# Changing a minibinder against a DUF541 domain-containing protein

The target is a DUF541 domain-containing protein from Desulfobacterales, and the sequence used here may represent just one domain of it.

Target sequence: MYDVKADIDKNRIYITIGRLEDEAEMQSLAQAASTECRKLKKEFTCITDLRKYEIQDDMFEDYVKQAQEAMIRAGMSKVVRVRRETGLLGHFQFDNVSMDVGYHAENVTTMEEAEKILDEKAE

The binder is a helical minibinder of 87 residues.

Starting binder sequence: SQEEIDKRQEKELIALTKRLIKLTLRYWRIAAAGGDKKKNREIAKQLEEVKREAEELLKKVKAPYMQEILRANIDYLKKVIAEIKAN

Folding the sequences together gives this model.
């Protein structure tokens, strides 16, 4: 399951990733991220909620990369990731893909913390 | 330049992290299929090599974000290697 939602008022995209059933769902998530961020203006920010994320296969890395490149091209300025704790294998996967694409995201443990970081820098 | 060194080291970190992920996922698939002590020992040996490479890279890197990721990778490697050896 995943959810992708743009908040036009905040100029922010919210992505939640849990367990993905197959490659088709991974592709659908990447497409949804690309499509949804078009509702936003340049310099939009992103919160990626990984608290329910379950790593299953390393092929998902290709779809994460695809989505991140599309959002960067659309004008994404900063991303914060929300995770339950450090040192989970799925979190290494996301950190690794971000380095590969050319940026480093901040990681926090709560949505409140993520919103504060982006609200302070958005202005 | 330090920037060129950092980029080369980042590629090394990306590669070793990919190996960490691939080997750990392989162990999980074997465990889900009922386990295999011989395959577990092979995976543990390969993960020990990844851990050694990560430790050597940690001695060289200067960028704080890479140091943080390497420390987290090494801590994870210690735990997963111990788990695999116990099974």
């Amino acid at each position: 399951m995943y959810d992708v939602k743009a908040d036009i008022d905040k100029n922010r995209i919210y992505i939640t990733i849990g367990r993905l059933e197959d490659e088709a769902e991974m592709q659908s998530l990447a497409q949804a991220a690309s499509t949804e961020c078009r509702k936003l203006k340049k310099e939009f920010t992103c919160i990626t909620d990984l608290r329910k994320y379950e790593i299953q296969d390393d092929m998902f890395e290709d779809y994460v990369k695809q989505a991140q490149e599309a959002m960067i091209r659309a004008g994404m300025s900063k991303v914060v990731r929300v995770r339950r704790e450090t040192g989970l294998l799925g979190h290494f996967q996301f950190d690794n893909v971000s380095m590969d694409v050319g940026y480093h995201a901040e990681n926090v443990t709560t949505m409140e913390e993520a919103e504060k970081i982006l609200d302070e820098k958005a202005e | 330049s330090q920037e060129e060194i950092d980029k080369r080291q980042e590629k090394e970190l990306i590669a070793l992290t990919k190996r960490l992920i691939k080997l750990t996922l392989r162990y999980w698939r074997i465990a889900a299929a009922g386990g295999d002590k011989k395959k577990n020992r092979e995976i543990a040996k390969q993960l020990e090599e990844v851990k050694r490479e990560a430790e050597e890279l940690l001695k060289k890197v200067k960028a704080p974000y890479m140091q943080e990721i390497l420390r987290a990778n090494i801590d994870y490697l210690k735990k997963v290697i111990a788990e695999i050896k116990a099974n």

The site on the target includes a helical stretch carrying L89, F92, Q93, D95, N96, M99 and D100. Nearby lie the loop residues I55, Q56, D57, G87, L88 and H104, and the helical residues D58 and E61. The starting binder meets this surface with helix 1, from E10 to W28, and with Y65, I69, A72 and Y76 of helix 3.

All structures and binding outcomes here come from computational prediction, not from measurement. Each step applies its changes to the running best, which at first is the starting design.

## Step 1: L25A

In comparison to the running best, the binder carrying L25A shows a large loss of predicted affinity for the target. L25, on binder helix 1, rests against the target's D57, D58 and L89. With alanine there, the binder cannot be placed reliably, so no new contacts can be described. Alanine keeps only a methyl group, which probably falls short of the surface that leucine covers. The starting design remains the running best.

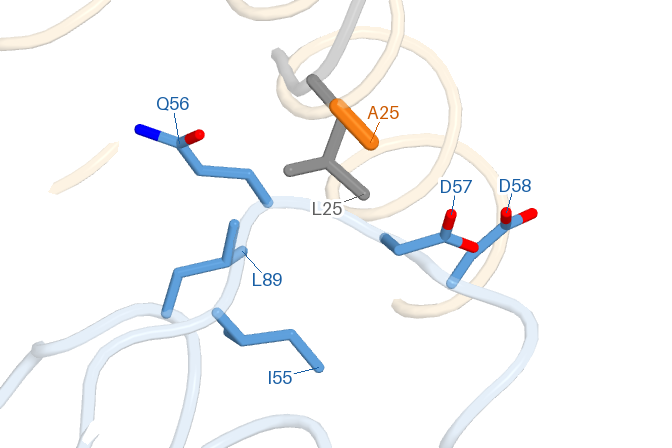
Close-up of L25A with target residues I55, Q56, D57, D58 and L89, showing the old side chain in gray, the new one in orange and the target's residues in blue. The close-ups each come from a single predicted structure, whose polar contacts are dashed; the discussion ignores those that don't recur across predictions.

## Step 2: A63V and A72L

Note: A63V with A72L is expected to strengthen the complex with the target. Binder position 63 lies in a loop and has no stable contact with the target as either alanine or valine. Position 72, on helix 3, touches the target's F92 before and after. Leucine offers that aromatic ring more nonpolar surface than alanine does, a plausible source of the gain, although the two changes are not tested separately. Both enter the running best.

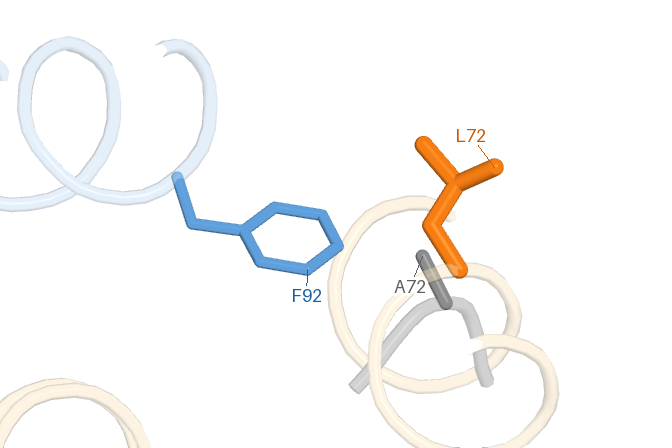
Close-up of A72L with target residue F92.

## Step 3: I14L and K18V

The I14L and K18V variant is a drop, predicted to bind the target far worse. On binder helix 1, I14 lies against the target's N96 and M99 and makes a backbone hydrogen bond to N96. Leucine preserves all of this. The binder's K18 only grazes the target's E61 and N96, and valine grazes N96 alone. Losing a positive charge near E61 may matter, as may valine's poorer fit to a helix, but such small contact differences do not explain so large a loss.

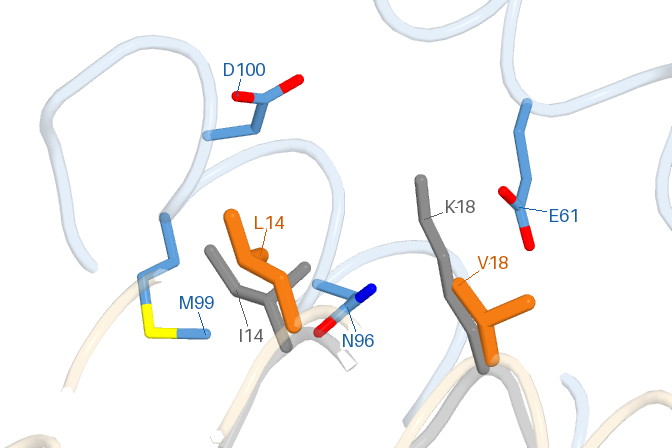
Close-up of I14L and K18V with target residues E61, N96, M99 and D100.

## Step 4: I21D and Y76L

Against the running best, the binder carrying I21D and Y76L shows a steep fall in predicted affinity. The binder's I21, on helix 1, contacts the target's L89, F92 and Q93, while Y76 reaches L89 and F92 from helix 3. The variant has no dependable modelled arrangement on the target. Aspartate would put a charge against a largely nonpolar patch, and leucine removes an aromatic ring from the same patch. Either could be responsible, and neither is kept.

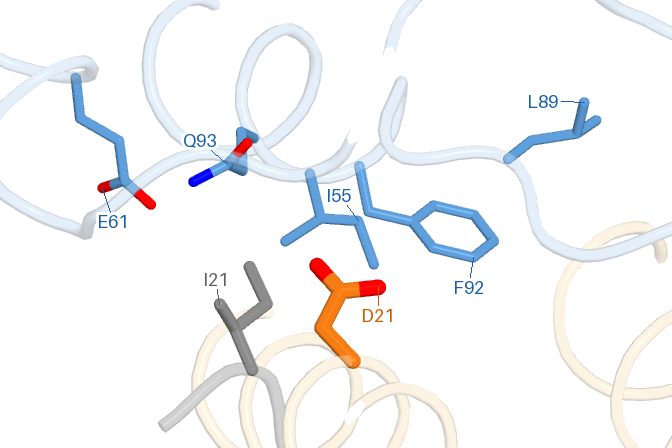
Close-up of I21D with target residues I55, E61, L89, F92 and Q93.

## Step 5: I21L and W28N

Note: I21L with W28N is expected to weaken the complex. Leucine at binder position 21 retains the contacts with the target's L89, F92 and Q93. Further along helix 1, W28 covers the target's I55 and L89, whereas the small, polar asparagine only brushes L89. A salt bridge between the binder's K22 and the target's D58 also disappears. The lost tryptophan surface is a reasonable suspect, but the different shape of leucine may contribute too. Both changes are set aside.

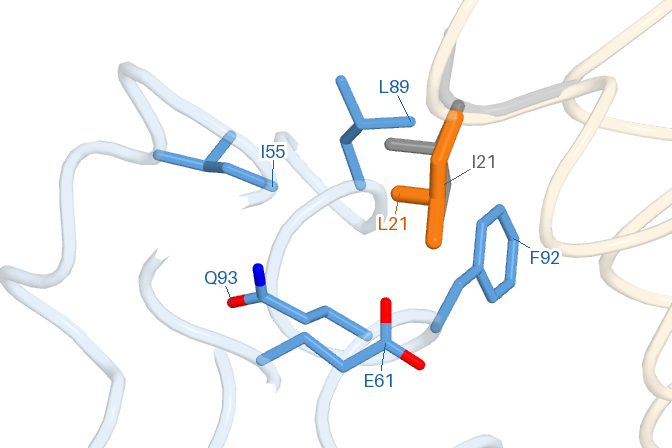
Close-up of I21L with target residues I55, E61, L89, F92 and Q93.

## Step 6: Y65S and I69Y

The Y65S and I69Y variant is a drop, with weaker binding predicted. Both positions are on binder helix 3. Y65 lies against the target's M99 and H104, and serine has no consistent contact here. Tyrosine at 69 keeps isoleucine's contacts with the target's D95 and M99, reaches F92 and hydrogen bonds to its backbone. The salt bridge from binder K22 to target D58 is lost. Whatever the new tyrosine contributes, the pair as a whole falls short.

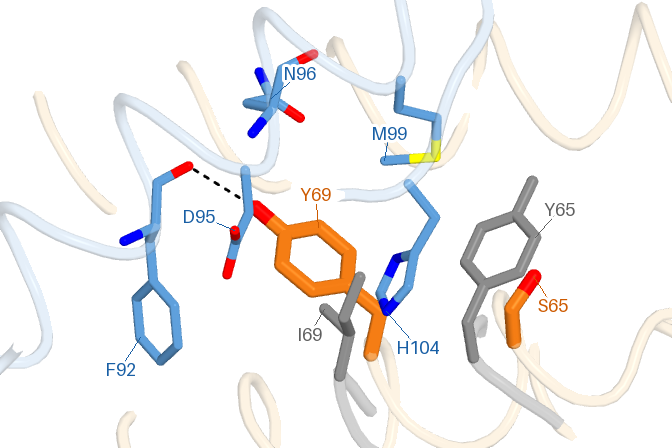
Close-up of I69Y and Y65S with target residues F92, D95, N96 and M99, along with H104.

## Step 7: T17Y

Compared with the running best, the binder carrying T17Y shows a large loss of computed affinity. T17, on binder helix 1, sits against the target's N96. Tyrosine spreads across F92, D95, N96 and M99 and forms a hydrogen bond to D95. Meanwhile, the binder's I14 loses both its packing against N96 and its backbone hydrogen bond to it. The bulky ring seems to make its own contacts by displacing a neighbor, so threonine stays.

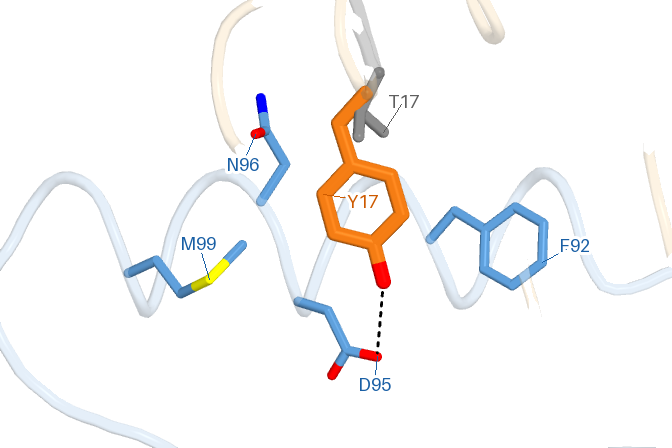
Close-up of T17Y with target residues F92, D95, N96 and M99.

## Step 8: Y76K

Note: Y76K is expected to loosen the complex with the target. Y76, on binder helix 3, covers the target's L89 and F92. Lysine still touches F92 and hydrogen bonds to the backbone of the target's G87, but it leaves L89. Elsewhere on the binder, N73 gains contact with F92 and L20 loses it. A flexible, charged chain is probably a poor substitute for a broad ring on this nonpolar surface, even with an added hydrogen bond. Tyrosine is retained.

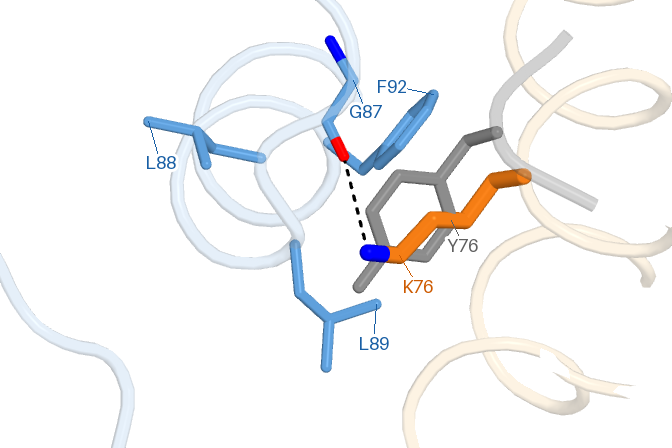
Close-up of Y76K with target residues G87, L88, L89 and F92.

## Step 9: E10K and I69V

The E10K and I69V variant brings no clear gain or loss in predicted binding. E10, on binder helix 1, touches the target's M99, and lysine does the same while adding a hydrogen bond to the M99 backbone. On helix 3, the shorter valine at 69 makes only light contact with the target's D95 and M99, where isoleucine fits closely. The two effects may cancel, or both may be small. The running best is unchanged.

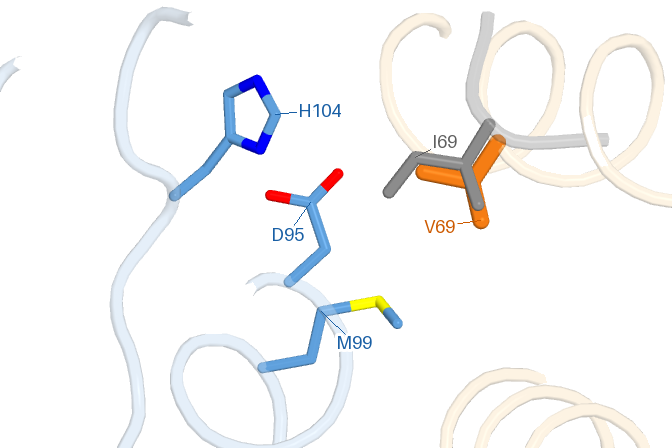
Close-up of I69V with target residues D95, M99 and H104.

## Step 10: I21F

Relative to the running best, the binder carrying I21F shows a sharp decline in predicted affinity. Phenylalanine keeps the contacts that isoleucine makes from helix 1 with the target's L89 and Q93, but trades F92 for I55. The binder's L25 loses touch with L89, while its N73 picks up F92. The ring is nonpolar, but it appears too large for this position and disturbs the fit around L89. Isoleucine stays.

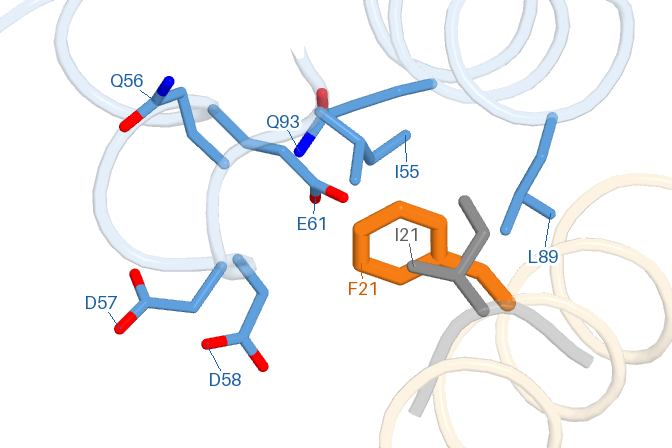
Close-up of I21F with target residues I55, Q56, D57, D58, E61, L89 and Q93.

## Step 11: I21K and I69L

Note: I21K with I69L is expected to weaken the complex greatly. In the running best, binder I21 meets the target's L89, F92 and Q93, and binder I69 meets D95 and M99. After the changes, the prediction settles on no trustworthy placement. As in step 4, a charge at position 21 accompanies this failure, which suggests that the patch accepts neither sign. In both cases a second change shares the possible blame. The pair is discarded.

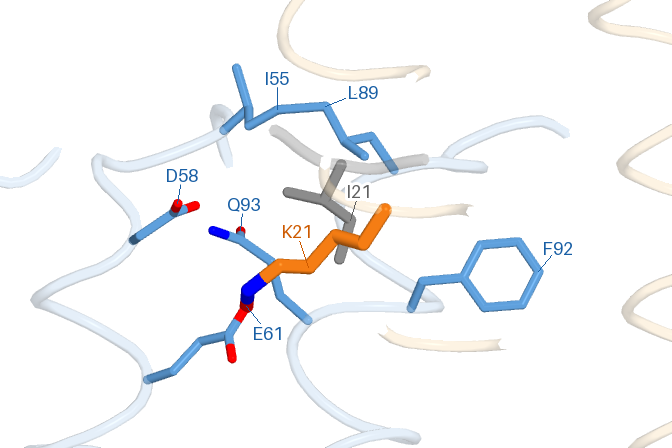
Close-up of I21K with target residues I55, D58, E61, L89, F92 and Q93.

## Step 12: Y65S

The Y65S variant is a drop, modelled as binding the target less well. This repeats one change from step 6 by itself. Serine on binder helix 3 here keeps contact with the target's H104 but loses M99. Tyrosine's ring probably matters because it is long and broad enough to cover both. Y65S alone is thus sufficient for a loss, and the separate effect of I69Y remains unknown.

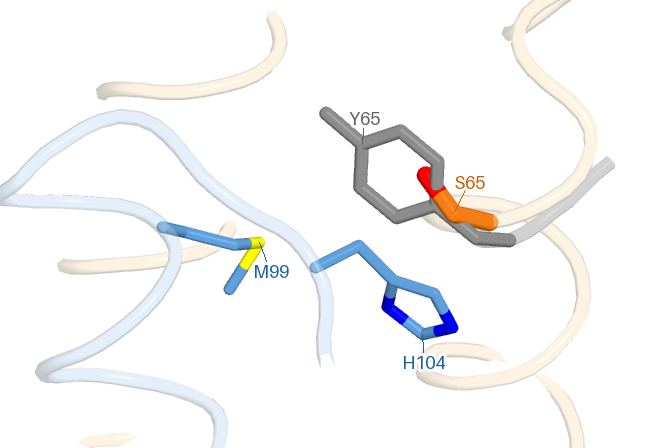
Close-up of Y65S with target residues M99 and H104.

## Step 13: I14L and L20Y

In comparison to the running best, the binder carrying I14L and L20Y shows much lower predicted affinity. On helix 1, leucine at 14 keeps the backbone hydrogen bond to the target's N96 and the contacts with N96 and M99, and adds D100. Tyrosine at 20 extends from the target's F92 to L89, while the binder's I21 loses F92. Crowding by the ring is possible. However, I14L also appears in the large loss of step 3 and is never tested alone, so the cause is unresolved. Neither change is kept.

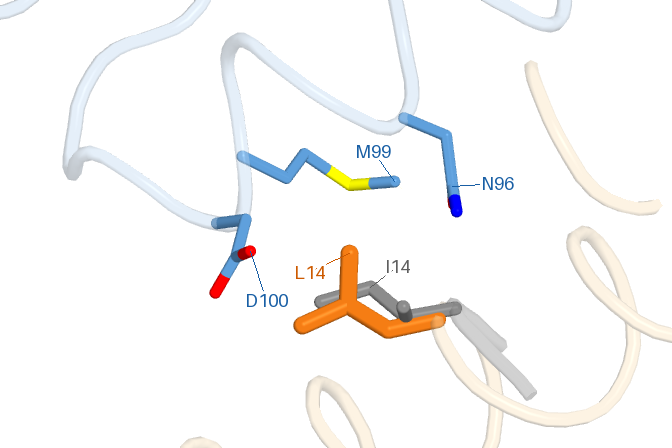
Close-up of I14L with target residues N96, M99 and D100.

## Step 14: N73Q

Note: N73Q is expected to strengthen the complex with the target. N73, on binder helix 3, only just reaches the target's F92. Glutamine, longer by one methylene group, lies properly against the ring, although the binder's I21 gives up its own F92 contact. The extra reach probably helps, and glutamine also suits a helix better than asparagine does. N73Q joins the running best.

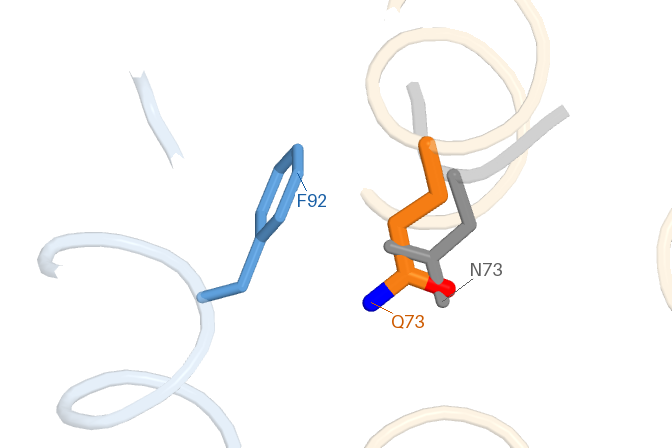
Close-up of N73Q with target residue F92.

## Step 15: L25Y

The L25Y variant is a drop, predicted to bind the target worse. In the running best, L25 on helix 1 nestles among the target's I55, Q56, D57, D58 and L89. Tyrosine keeps only D57. Together with the alanine result, this suggests that the position needs a medium-sized nonpolar side chain: a methyl group is too short, and the ring does not settle into the same space. Leucine stays.

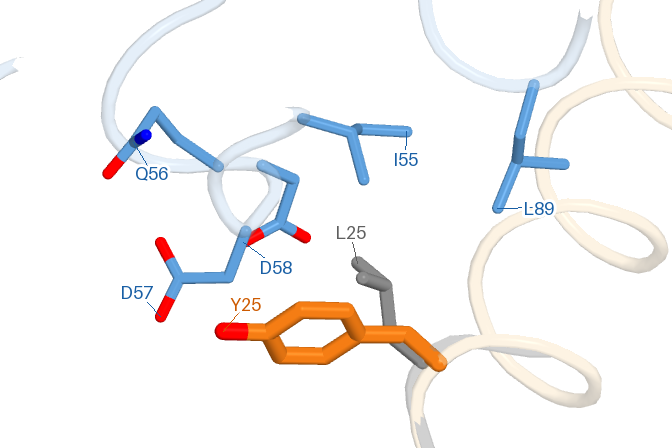
Close-up of L25Y with target residues I55, Q56, D57, D58 and L89.

## Step 16: W28R and M66K

Against the running best, the binder carrying W28R and M66K shows essentially no change in predicted affinity. Arginine at 28, on helix 1, replaces tryptophan's packing against the target's I55 and L89 with a hydrogen bond to the I55 backbone. On helix 3, M66 has no lasting target contact, whereas lysine reaches the target's M99. These new interactions may offset the lost ring, but their shares cannot be separated. The pair is not carried forward.

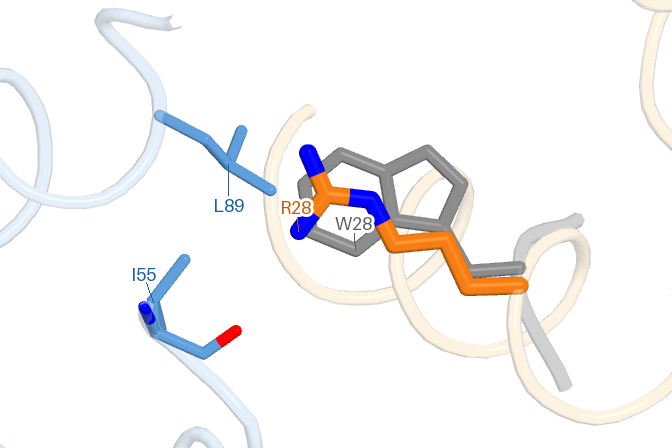
Close-up of W28R with target residues I55 and L89.

## The final design

The overall best is the design from step 14, carrying A63V, A72L and N73Q. It is predicted to bind far better than the starting design, and its interface is modelled with confidence.

Final binder sequence: SQEEIDKRQEKELIALTKRLIKLTLRYWRIAAAGGDKKKNREIAKQLEEVKREAEELLKKVKVPYMQEILRLQIDYLKKVIAEIKAN

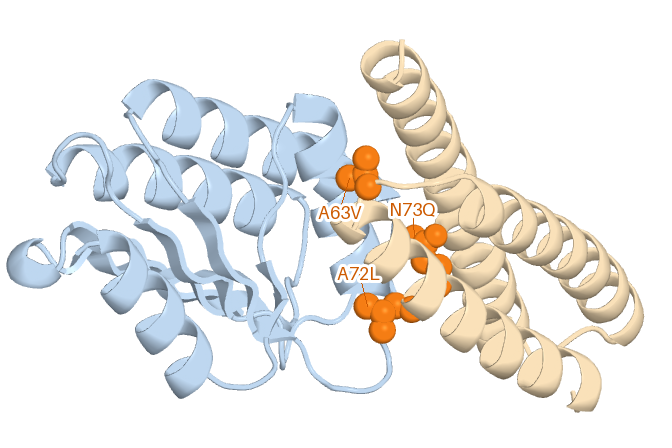
The whole final complex, with the target in pale blue, the binder in pale orange and the side chains that differ from the start as orange spheres.

## What this target wants from a binder

The predictions favor close, mostly nonpolar coverage of the target's L89 and F92. On binder helix 1, that means isoleucine at 21 against L89 and Q93, and leucine at 25 between L89 and the target's I55 to D58 stretch. On helix 3, they favor an aromatic ring at 76, glutamine at 73 and leucine at 72, all touching F92. L72 also reaches the target's L88 in the final design, though its benefit is seen only together with A63V.

Around the target's N96 and M99, the predictions favor a compact threonine at binder position 17 and a tyrosine at 65 spanning M99 and H104. Keeping I14, with its backbone hydrogen bond to N96, and L20 is prudent, although the evidence comes from paired changes. Binder positions 10, 28, 66 and 69 accept some substitutions in pairs, without a predicted gain.

The changes to avoid are bulky rings at binder positions 17, 21 and 25, shrinking the side chains at 25 or 65, lysine at 76, and probably any charge at 21. A new hydrogen bond or a wider spread of contacts is not enough for a predicted gain when it disrupts packing that is already in place.